Student: The target is a DUF4303 domain-containing protein from Leifsonia. Its site mixes charged side chains with exposed hydrophobic ones. How can a nanobody cover the greasy parts without leaving buried charges unpaired?

Target: MGVLPSDDYERIRSAIRDAARSAWRDLRAARPDETFYYFGLATTPQSHRPAPTASSREGLDRTIAGYREQLVELLHDEVRWSDLESPYALYGDAHFHAVDGLFDALGDPFDRAEDVNATLREAMVEALQELDAEGFFGEGAARDAVVVDVTVRDGATTLAGLASAGRLNPAAALQGYGRAAG

Starting nanobody: QVQLQESGGGLVQPGGSLRLSCAASGFSLSGYNMSWVRQAPGEGREWVSDIRVIYNKKFYADSVKGRFTIARDNVKNTLYLLMDSLKSDDTAVYYCARGGGFGPPDDLDRYDHWGQGTQVTVSS

Predicted complex (target, then binder):
């Protein structure tokens, strides 16, 4: 927060929020009969521009069925919260091209200081908090059925901790959610 | 900067073999589903193969099963497509892409990074 000018931080946060809103609004419109239980932004330790992902009960079933056709049996818990295995991983990523210029202006992710990268990840969390405040993820019992998170991948390991999930979700939504650091 | 750079394309006779390489930088290949997608002249893009994080599982389009093999070398951070028994119908620009899965293969939004492509031409 203190490592970026306040106007630049707010612009980045708002652009992420607007891109995520557009991506997931389009997804729900494309799949109006599906029950979405997870929305996520995936990034890296260097805070590359986040990629959208989302999961529905029906999409999860399709992923499991696809693997079963190849004689691989997966348990729901193995893929339920995956930011990679959903049919809707990256759905609406084109809306995030509007965010690319803002991230590019900050230089090469590998050349940025860690406190800048941490600030960018904070903007991702706050963008999702703003969507939640708009009621985008539902209210009451409907909200409790949805998990929202920012995940960080380092190779095969997801590094996102419970701290972001705890900030983004009511406790009831997090029952069964597990993004343990490896 | 996430980058993907393909190489290994060229002119080959029917029945021949090629190995395509995709050098990745800015991320570890082992942490992402990776795909090969091709585009023949005047046609849309056609998914060819992917390799997934889960169990390192490999998938192939029906048109290439038994002839193509996807592999990755996590030490060199390089994705490969080994192509055998090439046919004229395999002529295309081949792209390496990060992403993929059981969604529609023509959805550009399923892939967040693309290489520049490498030309494969199968001609007698």
């Amino acid at each position: 927060m203190g490592v970026l000018p306040s106007d630049d931080y707010e612009r980045i946060r708002s652009a992420i929020r607007d891109a995520a809103r557009s991506a997931w609004r389009d997804l729900r419109a494309a799949r109006p009969d599906e029950t979405f239980y997870y929305f996520g932004l995936a990034t890296t330790p260097q805070s590359h521009r986040p990629a959208p992902t989302a999961s529905s009960r029906e999409g999860l079933d399709r992923t499991i069925a696809g693997y079963r056709e190849q004689l691989v049996e997966l348990l729901h818990d193995e893929v339920r919260w995956s930011d990679l295995e959903s049919p809707y991983a990256l759905y609406g990523d084109a809306h995030f091209h509007a965010v690319d210029g803002l991230f590019d202006a900050l230089g090469d992710p590998f050349d940025r200081a860690e406190d800048v990268n941490a600030t960018l990840r904070e903007a991702m969390v706050e963008a999702l908090q703003e969507l939640d405040a708009e009621g985008f993820f539902g209210e009451g019992a409907a909200r409790d059925a949805v998990v929202v998170d920012v995940t960080v991948r380092d190779g095969a390991t997801t590094l996102a901790g419970l701290a972001s999930a705890g900030r983004l979700n009511p406790a009831a939504a997090l029952q069964g959610y597990g993004r343990a650091a490896g | 900067q996430v980058q993907l750079q393909e190489s290994g394309g060229g002119l080959v006779q029917p029945g021949g073999s090629l190995r395509l390489s995709c050098a990745a930088s800015g991320f570890s290949l082992s942490g992402y589903n990776m795909s090969w997608v091709r585009q023949a002249p005047g046609e849309g893009r056609e998914w060819v193969s992917d390799i997934r994080v889960i169990y390192n599982k490999k998938f192939y389009a029906d048109s290439v099963k038994g002839r193509f093999t996807i592999a990755r070398d996590n030490v060199k951070n390089t994705l490969y497509l080994l192509m055998d028994s090439l046919k004229s119908d395999d002529t295309a620009v081949y792209y390496c892409a990060r992403g993929g899965g059981f969604g529609p293969p023509d959805d550009l939004d399923r892939y967040d990074h693309w290489g520049q492509g490498t030309q494969v031409t199968v001609s007698s």

Tutor: We can compare each variant with the parent, the best design so far. All structures and effects here are computed predictions about the interface, not measurements. Numbering is sequential along each chain, with no antibody scheme.

Student: What happens with asparagine in place of Arg52 and glutamine in place of Arg98 in the binder?

Tutor: Arg52, in CDR2, grazes the target's Tyr67 and Glu85; Arg98, in CDR3, has no steady partner. Predicted binding is greatly reduced, and no reliable pose emerges. Losing positive charge near Glu85 may hurt, though either substitution could be responsible.

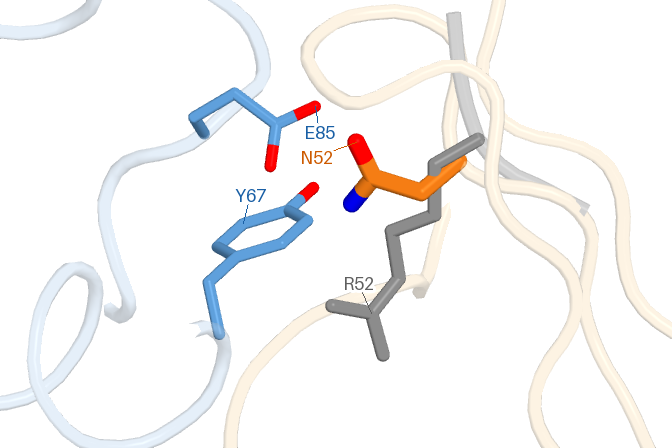
Asparagine (orange) in place of Arg52 (gray), overlaid on the parent's pose beside target Tyr67 and Glu85 (blue). These views use one predicted model apiece and draw its polar contacts as dashes; some don't hold up in repeat predictions, and the text doesn't count them.

Student: And phenylalanine in place of Tyr32, with proline in place of Asn33?

Tutor: In CDR1, Tyr32 rests against the target's Arg153, and Asn33 hydrogen-bonds to its Glu85. This variant comes out behind in the prediction. Its placement is uncertain, but proline cannot donate that bond and may distort the loop.

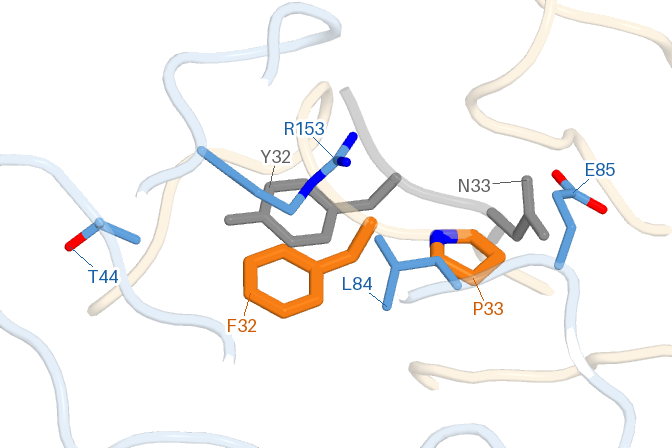
Phenylalanine and proline in place of Tyr32 and Asn33, with target Leu84, Glu85 and Arg153.

Student: What about valine in place of Phe59 and serine in place of Gly99?

Tutor: Phe59, in CDR2, lies against the target's Tyr67 and Gln70; Gly99, in CDR3, makes no lasting contact. Predicted affinity is far lower. There is no trustworthy pose, though valine may be too short to replace the ring.

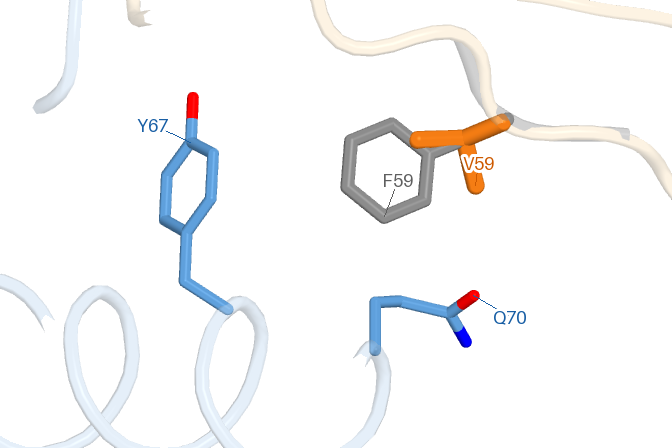
Valine in place of Phe59, overlaid on the parent's pose beside target Tyr67 and Gln70.

Student: Phenylalanine in place of Gly31, and methionine in place of Gly99?

Tutor: Gly31, in CDR1, skims the target's Leu84, Arg153, Gly155 and Ala156, while Gly99 has no regular partner. The pair is predicted to destabilize the complex. The binder's position is unresolved; perhaps one of these sites lacks room for bulk.

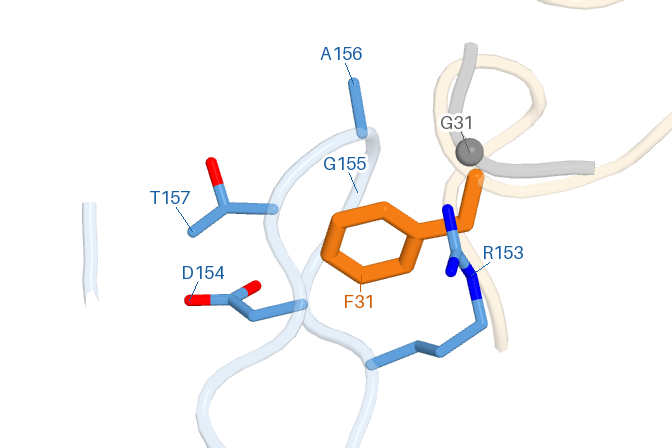
Phenylalanine in place of Gly31, overlaid on the parent's pose beside target Arg153 through Thr157.

Student: What does leucine in place of Lys57 do?

Tutor: Lys57, in CDR2, leans on the target's Val72. The variant is predicted to bind more tightly and becomes the parent. Leucine touches both Val72 and the target's Tyr67, and probably suits this hydrophobic patch better than a charged side chain.

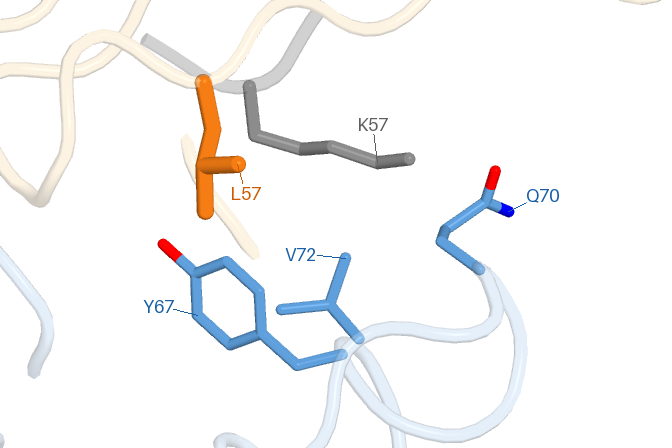
Leucine in place of Lys57, with target Tyr67, Gln70 and Val72.

Student: How about asparagine in place of Pro105 and alanine in place of Asp106?

Tutor: In CDR3, Pro105 contacts the target's Arg62, and Asp106 forms a salt bridge with its Arg31. Predicted binding is essentially unchanged, so the parent stays. Both contacts vanish, while binder Arg110 gains a hydrogen bond to the backbone of target Pro87, possibly compensating.

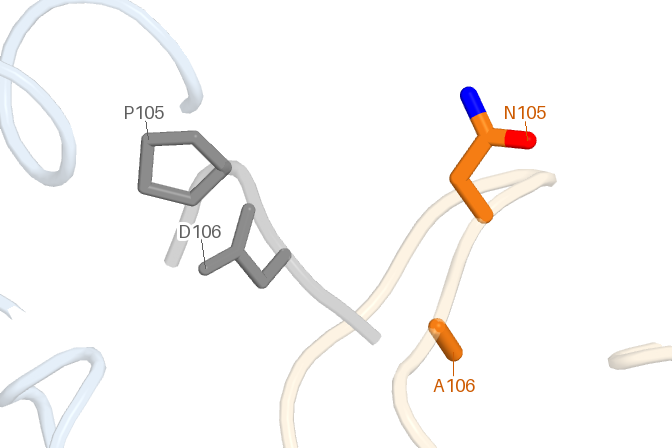
Asparagine and alanine in place of Pro105 and Asp106, with the parent overlaid on the new pose.

Student: Proline in place of Gly103, together with glutamate in place of Leu108?

Tutor: Also in CDR3, Gly103 brushes the target's Arg62 and Pro87, and Leu108 sits against its Tyr91. Predicted binding is improved, and both substitutions carry forward. Pro103 only grazes Arg62 and Glu108 has no steady contact, but binder Phe102 gains hydrogen bonds from its backbone to target Thr63 and the Glu85 backbone. Binder Ile54 leaves target Tyr67. Proline may favor a useful loop shape, though its share cannot be separated.

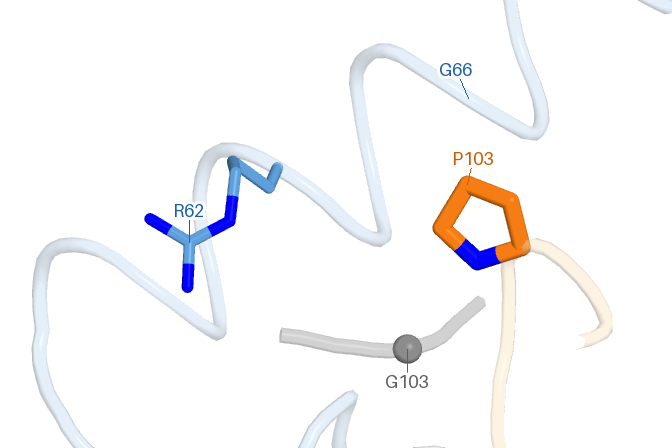
Proline in place of Gly103 near target Arg62 and Gly66, with the parent overlaid on the new pose.

Student: And tyrosine in place of Gly101, with serine in place of Asp109?

Tutor: These CDR3 residues touch the target only lightly, Gly101 at Leu84, Glu85, Ser86 and Ala89, and Asp109 at Leu90. The variant comes out ahead in the prediction and is the new parent. Tyr101 lies against target Ser86 and Pro87, while Ser109 stays marginal. Binder Phe102 loses those backbone bonds but reaches target Gln70, and binder Pro103 settles on target Gly66. The added packing may explain the pair's gain.

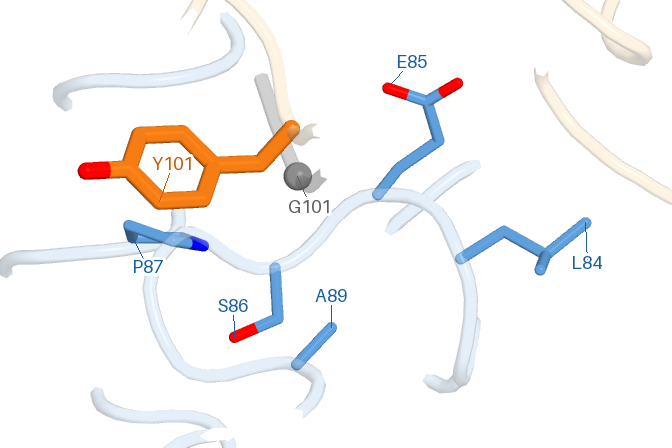
Tyrosine in place of Gly101, with target Leu84 through Pro87 and Ala89.

Student: What about isoleucine in place of Asn33 and valine in place of Leu57?

Tutor: Asn33 now hydrogen-bonds to the target's Glu85 and Leu84 backbone; Leu57 covers its Tyr67 and Val72. Predicted affinity is lower. Val57 keeps both partners, whereas Ile33 merely rests on Leu84, and the binder's Phe59 and Pro103 lose some packing. The missing hydrogen bonds are a plausible contributor.

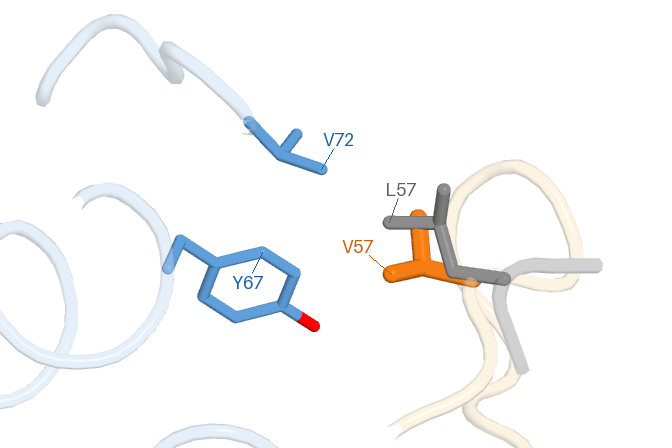
Valine in place of Leu57, with target Tyr67 and Val72.

Student: Valine in place of Ile54, and serine in place of Arg110?

Tutor: Ile54, in CDR2, contacts the target's Leu74. Arg110, in CDR3, hydrogen-bonds to the target backbone at Pro87 and Ala89 and lies along its Tyr88 and Tyr91. This variant is predicted to bind more weakly. Val54 keeps Leu74 and adds target Tyr67, but Ser110 only skims target Leu90, so losing arginine's network is the likelier cause.

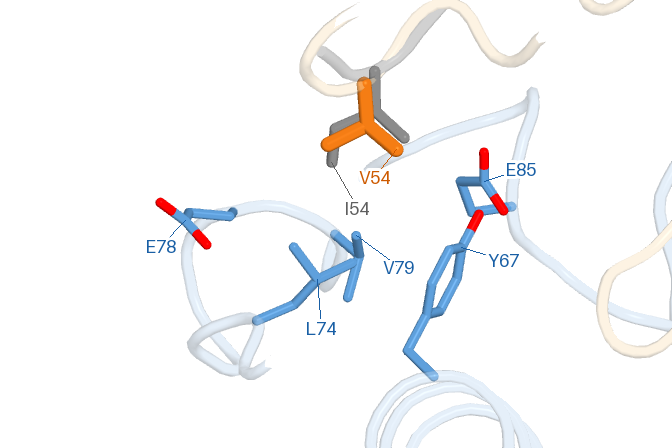
Valine in place of Ile54, with target Tyr67, Leu74 and Glu85.

Student: What follows from alanine in place of Gly26 and phenylalanine in place of Tyr111?

Tutor: Gly26, in CDR1, brushes the target's His48 and Phe110; Tyr111, in CDR3, grazes its Leu90. The prediction is about level, and the parent stays. Ala26 meets Phe110 and makes a backbone hydrogen bond to His48, while Phe111 remains peripheral. Binder Gly31 and Ile54 also gain contacts, so the contacts do not explain the tie.

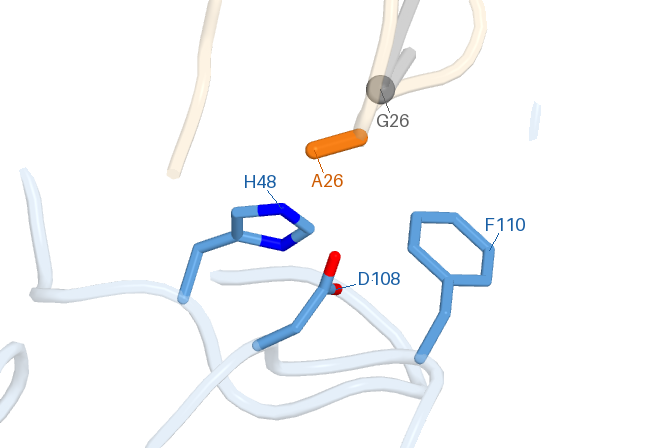
Alanine in place of Gly26, with target His48, Asp108 and Phe110.

Student: And histidine in place of Asn33, alone?

Tutor: Asn33 holds its bonds to the target's Glu85 and Leu84 backbone. With histidine, predicted binding is reduced. Yet it keeps both bonds and adds packing against Leu84, so contacts alone give no explanation. Perhaps the larger ring fits less comfortably.

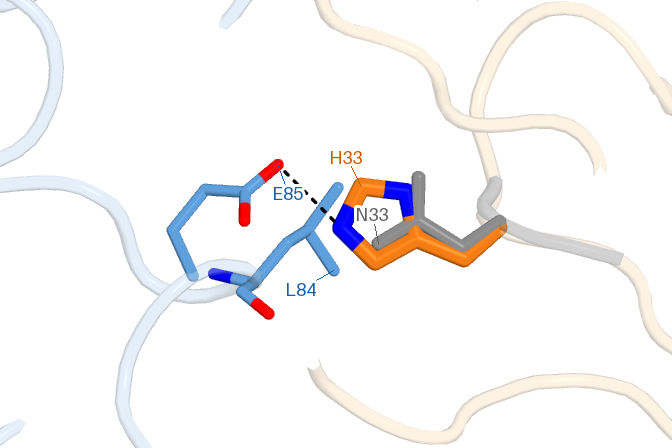
Histidine in place of Asn33, with target Leu84 and Glu85.

Student: Tyrosine in place of Phe102, with alanine in place of Pro103?

Tutor: Phe102 covers Gly66, Tyr67 and Gln70 on a target helix, and Pro103 also meets Gly66. The variant falls behind in the prediction. Tyr102 contacts and hydrogen-bonds to Gln70 but leaves Gly66 and Tyr67, and Ala103 hardly reaches the helix. New contacts elsewhere apparently fail to offset the lost packing.

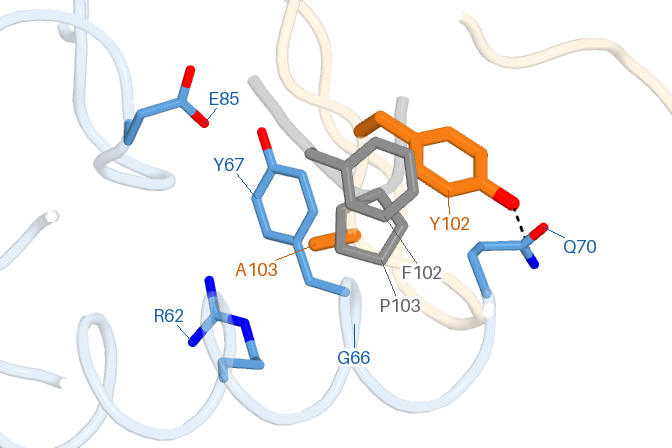
Tyrosine and alanine in place of Phe102 and Pro103, with target Gly66, Tyr67 and Gln70.

Student: How about glycine in place of Arg52 and phenylalanine in place of Leu57?

Tutor: In this parent, Arg52 forms a salt bridge with the target's Glu85 and a hydrogen bond with its Tyr67; Leu57 touches that tyrosine and target Val72. Predicted affinity is much lower, with no dependable pose. Both variants lacking Arg52 fare very poorly, which suggests it matters, although neither changes it alone.

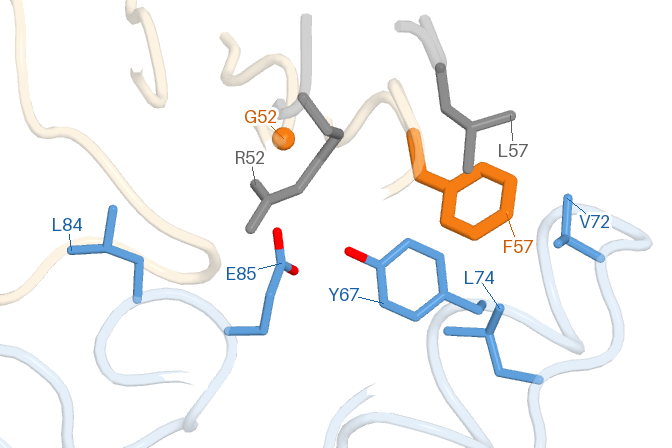
Glycine and phenylalanine in place of Arg52 and Leu57, with target Tyr67, Val72 and Glu85.

Student: Arginine in place of Ser30, and valine in place of Asn33?

Tutor: Ser30, in CDR1, skims the target's Gly155 and Ala156, while Asn33 bonds to its Leu84 and Glu85. The pair is predicted to destabilize the complex. Arg30 rests on Gly155 and CDR2 gains some packing, but Val33 makes neither hydrogen bond. Position 33 seems to need both asparagine's polarity and its shape.

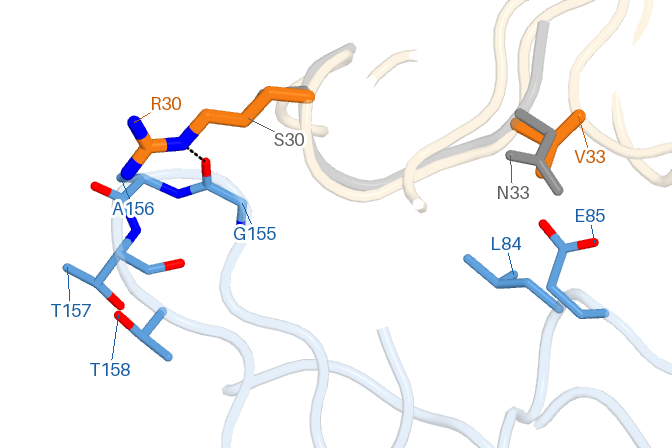
Arginine and valine in place of Ser30 and Asn33, with target Leu84, Glu85, Gly155 and Ala156.

Student: Which design leads overall?

Tutor: The one carrying Leu57, Tyr101, Pro103, Glu108 and Ser109. It comes out far ahead of the start in the prediction, with a confidently modelled interface.

Its sequence: QVQLQESGGGLVQPGGSLRLSCAASGFSLSGYNMSWVRQAPGEGREWVSDIRVIYNLKFYADSVKGRFTIARDNVKNTLYLLMDSLKSDDTAVYYCARGGYFPPPDDESRYDHWGQGTQVTVSS

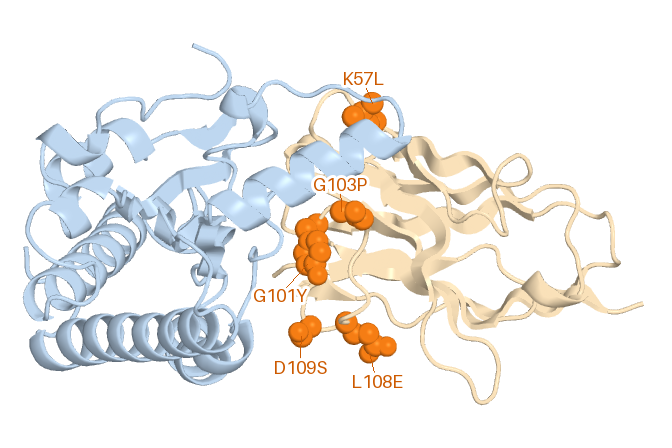
The final complex, with the target pale blue, the binder pale orange and side chains that differ from the start as orange spheres.

Student: So what does this target want from a binder?

Tutor: The predictions favor polar partners for the target's Glu85, namely the binder's positively charged Arg52 and compact Asn33. Around them, they favor hydrophobic cover: binder Leu57, Phe59 and Phe102 over the target's Tyr67 and its neighbors, and binder Ile54 and Tyr55 on its Leu74. In CDR3, the preferred design sets Pro103 against target Gly66 and the Tyr101 ring against target Ser86 and Pro87, with the long Arg110 donating hydrogen bonds to the target backbone.

Although most evidence comes from paired substitutions, the predictions argue against replacing Asn33, removing Arg52 or Arg110, shrinking Phe59, altering Phe102 and Pro103 together, or adding bulk at both Gly31 and Gly99. Extra contacts alone do not ensure higher predicted affinity.